Student: The target is a PD(D/E)XK endonuclease domain-containing protein from a Flammeovirgaceae bacterium: MTTIRKGRIGELEVTQDLLKKGWNVYSPVVDDHGIDLVAEKGNITHHIQVKTKRPSKGKTSIEVVIRIPSKADYLAVPLAMHKCVCYIPVDVSVESFKNKKSIALAFKKSKNGQVVDRNWYEDYLELPE

The starting binder is a nanobody: DVQLQESGGGLVQAGGSLRLSCAASGSISRFNSMGWWRQAPGKEREFVARIFRSGRTKLADSVKGRFTISIDSAENTLALQMNRLKPEDTAVYYCFAQLARKYWGQGTQVTVSS

Predicted complex (target, then binder):
Amino acid sequence: MTTIRKGRIGELEVTQDLLKKGWNVYSPVVDDHGIDLVAEKGNITHHIQVKTKRPSKGKTSIEVVIRIPSKADYLAVPLAMHKCVCYIPVDVSVESFKNKKSIALAFKKSKNGQVVDRNWYEDYLELPE
Amino acid sequence: DVQLQESGGGLVQAGGSLRLSCAASGSISRFNSMGWWRQAPGKEREFVARIFRSGRTKLADSVKGRFTISIDSAENTLALQMNRLKPEDTAVYYCFAQLARKYWGQGTQVTVSS
Repeated sequence: MTTIRKGRIGELEVTQDLLKKGWNVYSPVVDDHGIDLVAEKGNITHHIQVKTKRPSKGKTSIEVVIRIPSKADYLAVPLAMHKCVCYIPVDVSVESFKNKKSIALAFKKSKNGQVVDRNWYEDYLELPE
Repeated sequence: DVQLQESGGGLVQAGGSLRLSCAASGSISRFNSMGWWRQAPGKEREFVARIFRSGRTKLADSVKGRFTISIDSAENTLALQMNRLKPEDTAVYYCFAQLARKYWGQGTQVTVSS
């Protein structure tokens, strides 16, 4: 099934990134819609939900929906075009994201070039230790 | 656990400056971001400034050009330099730090008299 395979590929991309960064990675025995991976380093444990997104041609950002309440600590968003993974904390408040339960991750400047008040993907490349 | 403590608040005349500091338990470099919110009497808490581990910053439109947010690695503190203060800047200023959750300080009062 294409959707299941895409989801598993995303989890493997996140797993690879975490392993390269020195995390232990665990998967649930039962498919849990809220938690795809668990990352562990020392006494730190993070519950991770993987979000696989493919931007449309010409887009300068992607929208990541954050469901509340969430079982996860972080949403991991693999960005294949930039060969990286973003880790977005799930603690979303209206004040932080105005009136949305989502975050737009920017990876290119807008076409006008002057509006830069965005959530840049480079700010989310680290899972906190 | 994360513990945050603000300092540097006080009374200042309009046009003056203040520098707020926020000390954190443990290394400040572990946070995804840190920042400042403020709350004036009878109003909702509002965003002031945020700094990311990358060094990138965001400021609210109302404080751009007047406030600067920075991290002092040697002192392990977050700072907010507030210049050209206006009576409208009067509020309790809260430090926050972001991991999976946001953690908040107890706040420090800033009062700008005309």

Where do they meet?

Tutor: All structures and binding effects here are inferred by computation, not observed. Numbering runs sequentially along each chain, without an antibody scheme. The binder's CDR2 loop faces target Trp120, Asp123 and Tyr124, while CDR1 and CDR3 reach a patch around target Tyr74, Pro89, Asp91 and Pro128.

Student: The first design changes binder lysine 58 to tyrosine, glutamine 98 to arginine and lysine 102 to arginine. What happens?

Tutor: Originally, Lys58 grazes target residues 117 to 119, Gln98 rests on target Pro89, and Lys102 hydrogen-bonds to target Asp91. The design underperforms the start in silico. It has no reliable pose, so the cause is unclear.

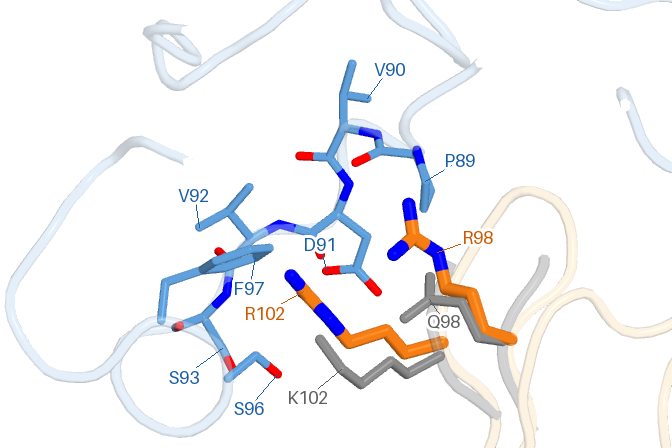
Lysine 102 to arginine and glutamine 98 to arginine are overlaid on the earlier pose near target Pro89 and Asp91, with old side chains gray, new ones orange and target residues blue. Each close-up shows one of several predicted models, with close polar atoms joined by dashes; some don't hold up in repeat predictions, and the text doesn't count them.

Student: Binder Asn32 hydrogen-bonds to target Tyr74 and the Glu126 backbone, and touches Pro128. What about asparagine 32 to arginine?

Tutor: Predicted binding is weaker than for the start. No dependable pose emerges, but arginine may be too long for this spot.

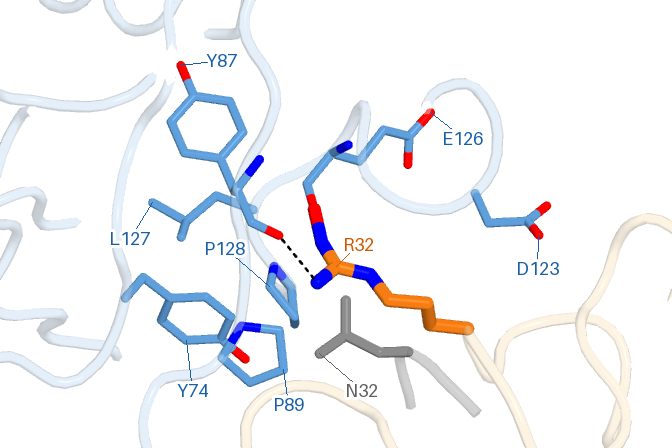
Asparagine 32 to arginine is shown near target Tyr74, Glu126 and Pro128.

Student: And leucine 99 to valine, where CDR3 leans on target Pro128?

Tutor: That is predicted to be deleterious, so the start stays. The new contacts are uncertain, though valine may lack the necessary reach.

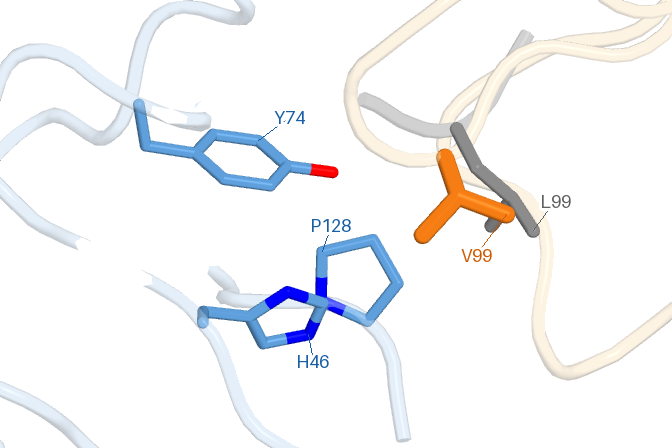
Leucine 99 to valine appears beside target His46, Tyr74 and Pro128.

Student: In CDR2, Ser54 hydrogen-bonds to target Asp123. How does serine 54 to threonine fare?

Tutor: It is predicted to bind far better and becomes the best design so far. Threonine keeps the bond and also nestles against Asp123, while framework Trp37 gains contact with target Ser96 and Phe97. The added methyl group probably improves the fit, although a few contacts elsewhere disappear.

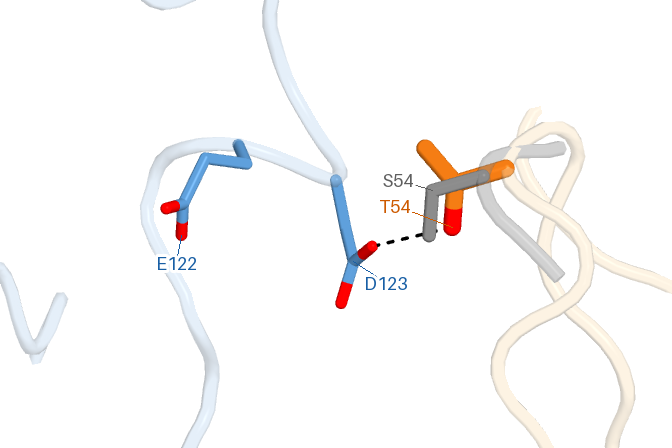
Serine 54 to threonine is drawn with target Glu122 and Asp123.

Student: Next come phenylalanine 52 to tyrosine, threonine 54 to serine and lysine 58 to tyrosine. Phe52 lies against target Asp123 and Tyr124, and Lys58 now bonds with target Glu95, Arg118 and Asn119.

Tutor: Predicted binding is much weaker than for the best design so far. Tyr52 and Tyr58 hydrogen-bond to target Tyr124 and Asp123 respectively, but the threonine's packing and the lysine's salt bridge to Glu95 vanish. Undoing Thr54 probably contributes, given its earlier effect alone.

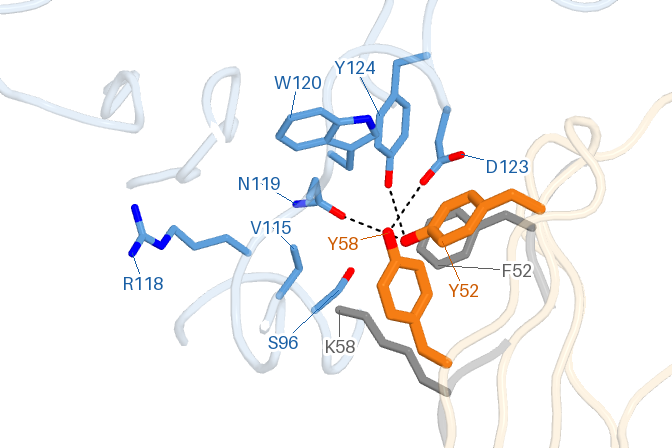
Lysine 58 to tyrosine and phenylalanine 52 to tyrosine appear near target Asn119, Asp123 and Tyr124.

Student: What of phenylalanine 52 to asparagine, arginine 56 to glycine and alanine 100 to proline? Arg56 touches target Trp120 and forms a salt bridge with Asp123, while Ala100's backbone bonds to target Tyr74 and Asp91.

Tutor: This is expected to be a far weaker binder, with no trustworthy pose. Proline lacks a backbone hydrogen-bond donor, and the other changes remove large contacting side chains, so any could be responsible.

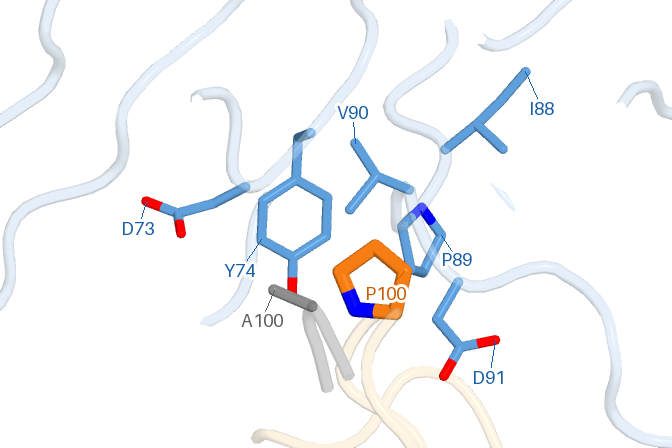
Alanine 100 to proline is overlaid on the earlier pose near target Tyr74 and Asp91.

Student: Binder Arg50 touches target Val94 and pairs with Glu95. Suppose we change arginine 50 to lysine, phenylalanine 52 to leucine and threonine 54 to valine?

Tutor: The design greatly underperforms in silico and cannot be placed reliably. These changes look conservative, yet they remove a guanidinium group, an aromatic ring and a hydroxyl, each of which might matter.

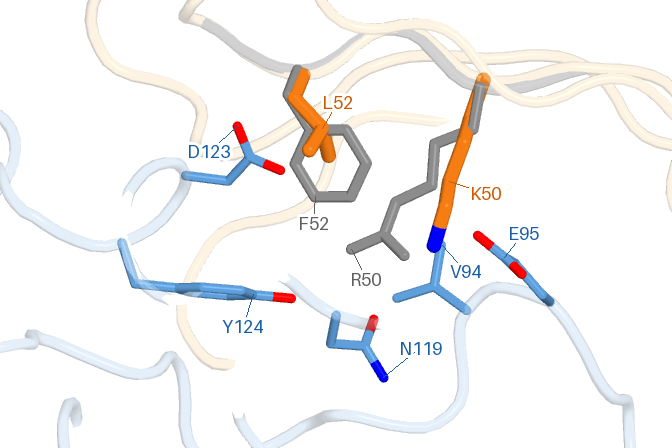
Arginine 50 to lysine and phenylalanine 52 to leucine are overlaid on the earlier pose near target Glu95 and Tyr124.

Student: In CDR3, Arg101 hydrogen-bonds to the backbone of target Ser70 and Ala72. What does arginine 101 to threonine do?

Tutor: It is predicted to bind much worse. The pose is unresolved, but threonine is probably too short to make those bonds.

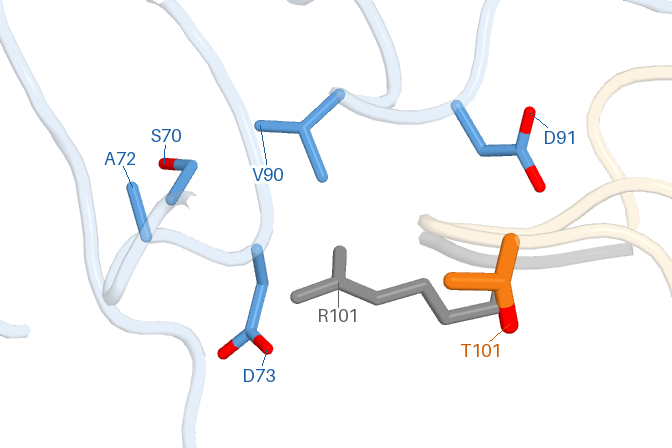
Arginine 101 to threonine is superimposed on the earlier pose beside target Ser70 and Ala72.

Student: How about arginine 56 to asparagine, at the contact with target Trp120 and Asp123?

Tutor: Predicted binding is far weaker, and no clear pose results. Asparagine is polar but short and neutral, so losing the salt bridge is a plausible cause.

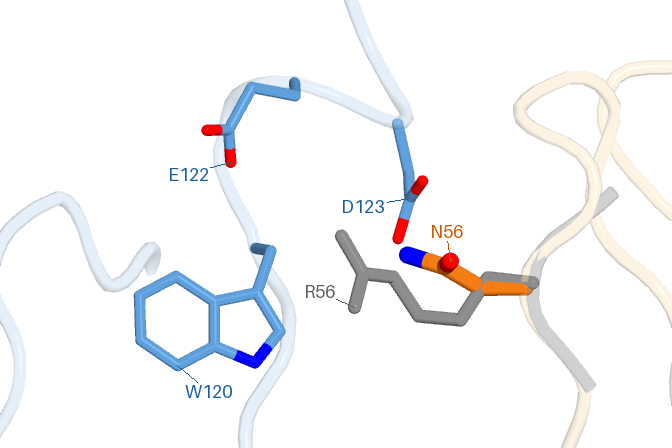
Arginine 56 to asparagine is overlaid on the earlier pose near target Trp120 and Asp123.

Student: And arginine 56 to isoleucine, beside that same tryptophan and aspartate?

Tutor: That is predicted to be strongly deleterious, again without a dependable pose. A hydrophobic side chain apparently cannot replace arginine's reach and charge.

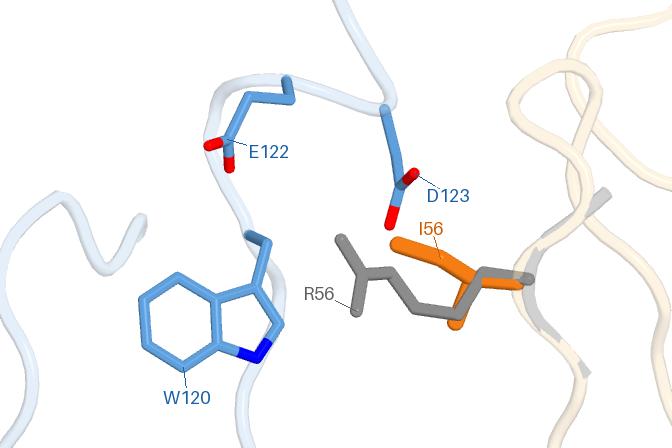
Arginine 56 to isoleucine is superimposed on the earlier pose beside target Trp120 and Asp123.

Student: Binder Lys102 now lies along target Asp91, Ser93 and Val94. What follows from lysine 102 to alanine?

Tutor: It is predicted to be neutral and is not kept. Alanine loses that packing but retains the backbone bond to Asp91, and binder Trp104 gains contact with target Val94. The lysine side chain seems dispensable.

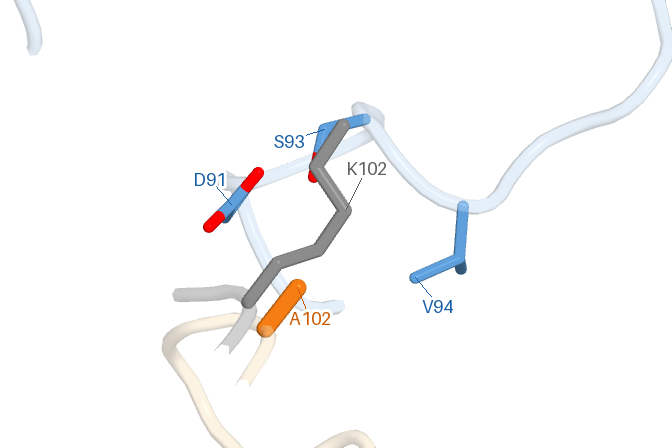
Lysine 102 to alanine is shown with target Asp91, Ser93 and Val94.

Student: Back at the contact with target Pro128, what about leucine 99 to methionine?

Tutor: Predicted binding is about the same, so leucine stays. Methionine only brushes target Tyr74 and Pro89, and the contacts do not explain why leaving Pro128 is tolerated.

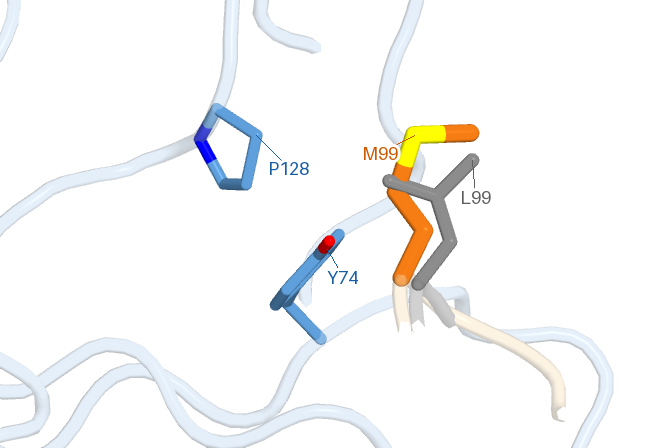
Leucine 99 to methionine appears with target Tyr74 and Pro128.

Student: In the best design so far, Asn32 touches target Pro89 and Tyr124 and bonds to the Asp123 backbone. How does asparagine 32 to valine compare?

Tutor: It outperforms that design in silico and is carried forward with Thr54. Valine gives up the hydrogen bond but still meets both rings, which probably suit a compact, nonpolar neighbor.

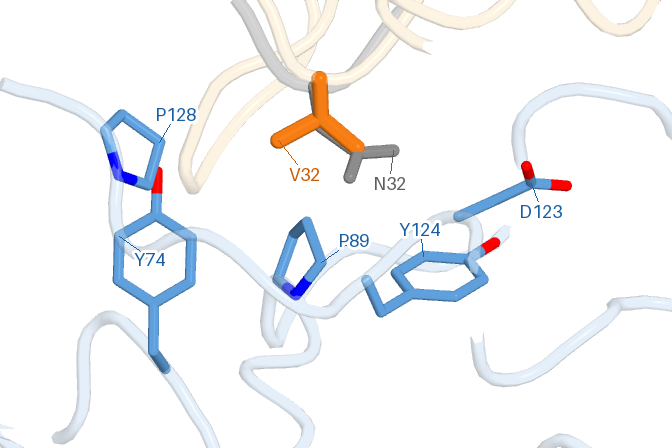
Asparagine 32 to valine is drawn near target Pro89, Asp123 and Tyr124.

Student: Binder Ala100 sits against target Asp73 and Tyr74. What happens with alanine 100 to lysine?

Tutor: The result is expected to be a much weaker binder. Lysine gains a salt bridge to Asp73 but loses its backbone bond to target Asp91, although binder Lys102 picks one up. The longer side chain may disturb how the loop sits.

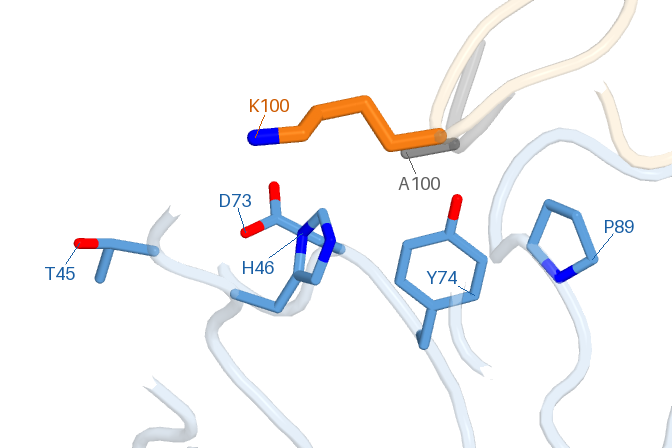
Alanine 100 to lysine is shown beside target Asp73 and Tyr74.

Student: Consider arginine 30 to glycine, arginine 50 to serine and arginine 56 to tyrosine. Arg30 skims target Pro128 and Glu129, while the other two pair with target Glu95 and Asp123.

Tutor: Together they are predicted to bind far worse, with no credible pose. Losing Arg56 may be enough, judging by its single changes, but the effects cannot be separated.

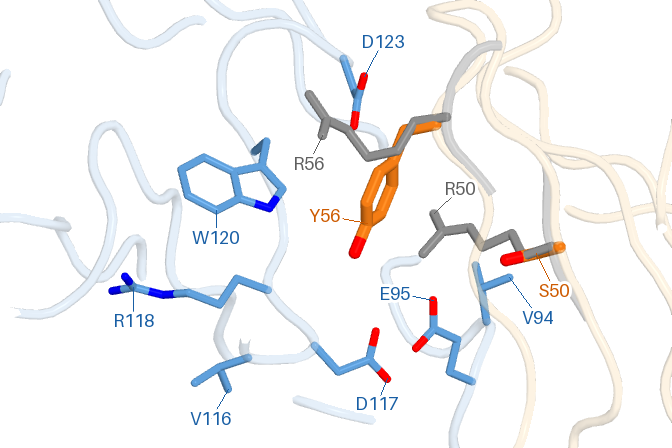
Arginine 56 to tyrosine and arginine 50 to serine are overlaid on the earlier pose near target Glu95, Trp120 and Asp123.

Student: What about lysine 58 to leucine, leucine 99 to tyrosine and lysine 102 to alanine? Lys58 currently forms salt bridges with target Glu95 and Asp117, Leu99 touches target Pro128, and Lys102 pairs with target Asp91.

Tutor: Predicted binding is stronger, and all three join the best design so far. Leu58 rests on target Arg118, Tyr99 spans target His46 and Pro128, and Ala102's backbone bonds to Asp91. Binder Arg56 also gains a bond to the Arg118 backbone. These contacts may outweigh the lost salt bridges, but no single change can take the credit.

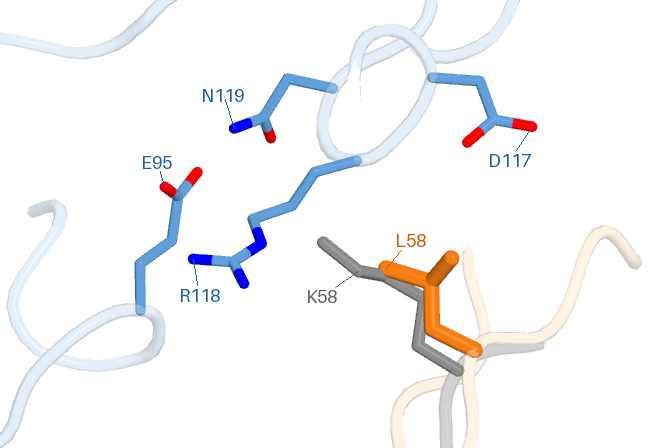
Lysine 58 to leucine appears near target Glu95, Asp117 and Arg118.

Student: Ala102 meets target Asp91 through its backbone. What does alanine 102 to glycine do?

Tutor: It underperforms in silico, so alanine stays. That bond survives, but binder Trp37 loses a hydrogen bond to target Val94, and binder Gln98 loses its packing there. Glycine may make the loop too flexible.

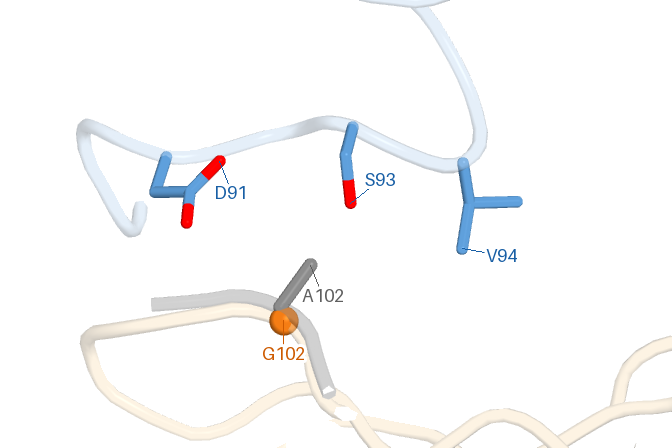
Alanine 102 to glycine is drawn with target Asp91, Ser93 and Val94.

Student: And phenylalanine 52 to methionine, where the ring meets target Asp123 and Tyr124?

Tutor: It is predicted to bind worse. Methionine touches both residues, but binder Arg50 and Arg56 lose hydrogen bonds to target Tyr124 and Arg118 respectively. The rigid ring may help position those arginines.

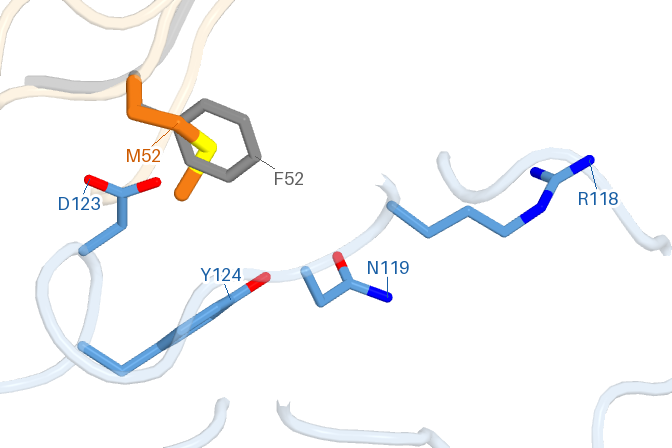
Phenylalanine 52 to methionine is shown near target Arg118, Asp123 and Tyr124.

Student: Which design is best overall?

Tutor: The one carrying Val32, Thr54, Leu58, Tyr99 and Ala102, which has a confidently modelled interface and is predicted to bind far better than the start: DVQLQESGGGLVQAGGSLRLSCAASGSISRFVSMGWWRQAPGKEREFVARIFRTGRTLLADSVKGRFTISIDSAENTLALQMNRLKPEDTAVYYCFAQYARAYWGQGTQVTVSS

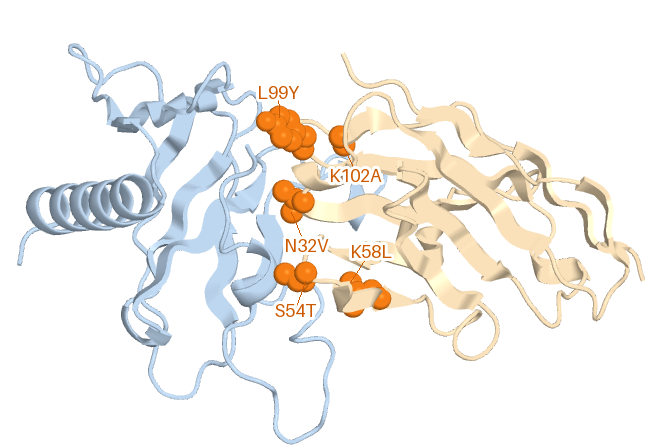
The final complex shows the target in pale blue and the binder in pale orange, with side chains that differ from the start as orange spheres.

Student: So what does this target want from a binder?

Tutor: The predictions favor surrounding target Asp123 and Tyr124 with an aromatic ring at binder position 52, threonine's hydroxyl and methyl at 54, and a long, positive arginine at 56. Nearby, binder Arg50 pairs with target Glu95, and compact, nonpolar Val32 meets target Pro89 and Tyr124. Framework Trp37 and Trp104 cover target Val94 and Phe97.

In CDR3, they favor keeping Arg101 and a small Ala100, with backbone bonds from 100 and 102 to target Asp91. Leu58, Tyr99 and Ala102 are favored as a set. They argue against replacing Arg56, putting long, charged residues at 32 or 100, shortening 99 to valine, or placing methionine at 52 or glycine at 102.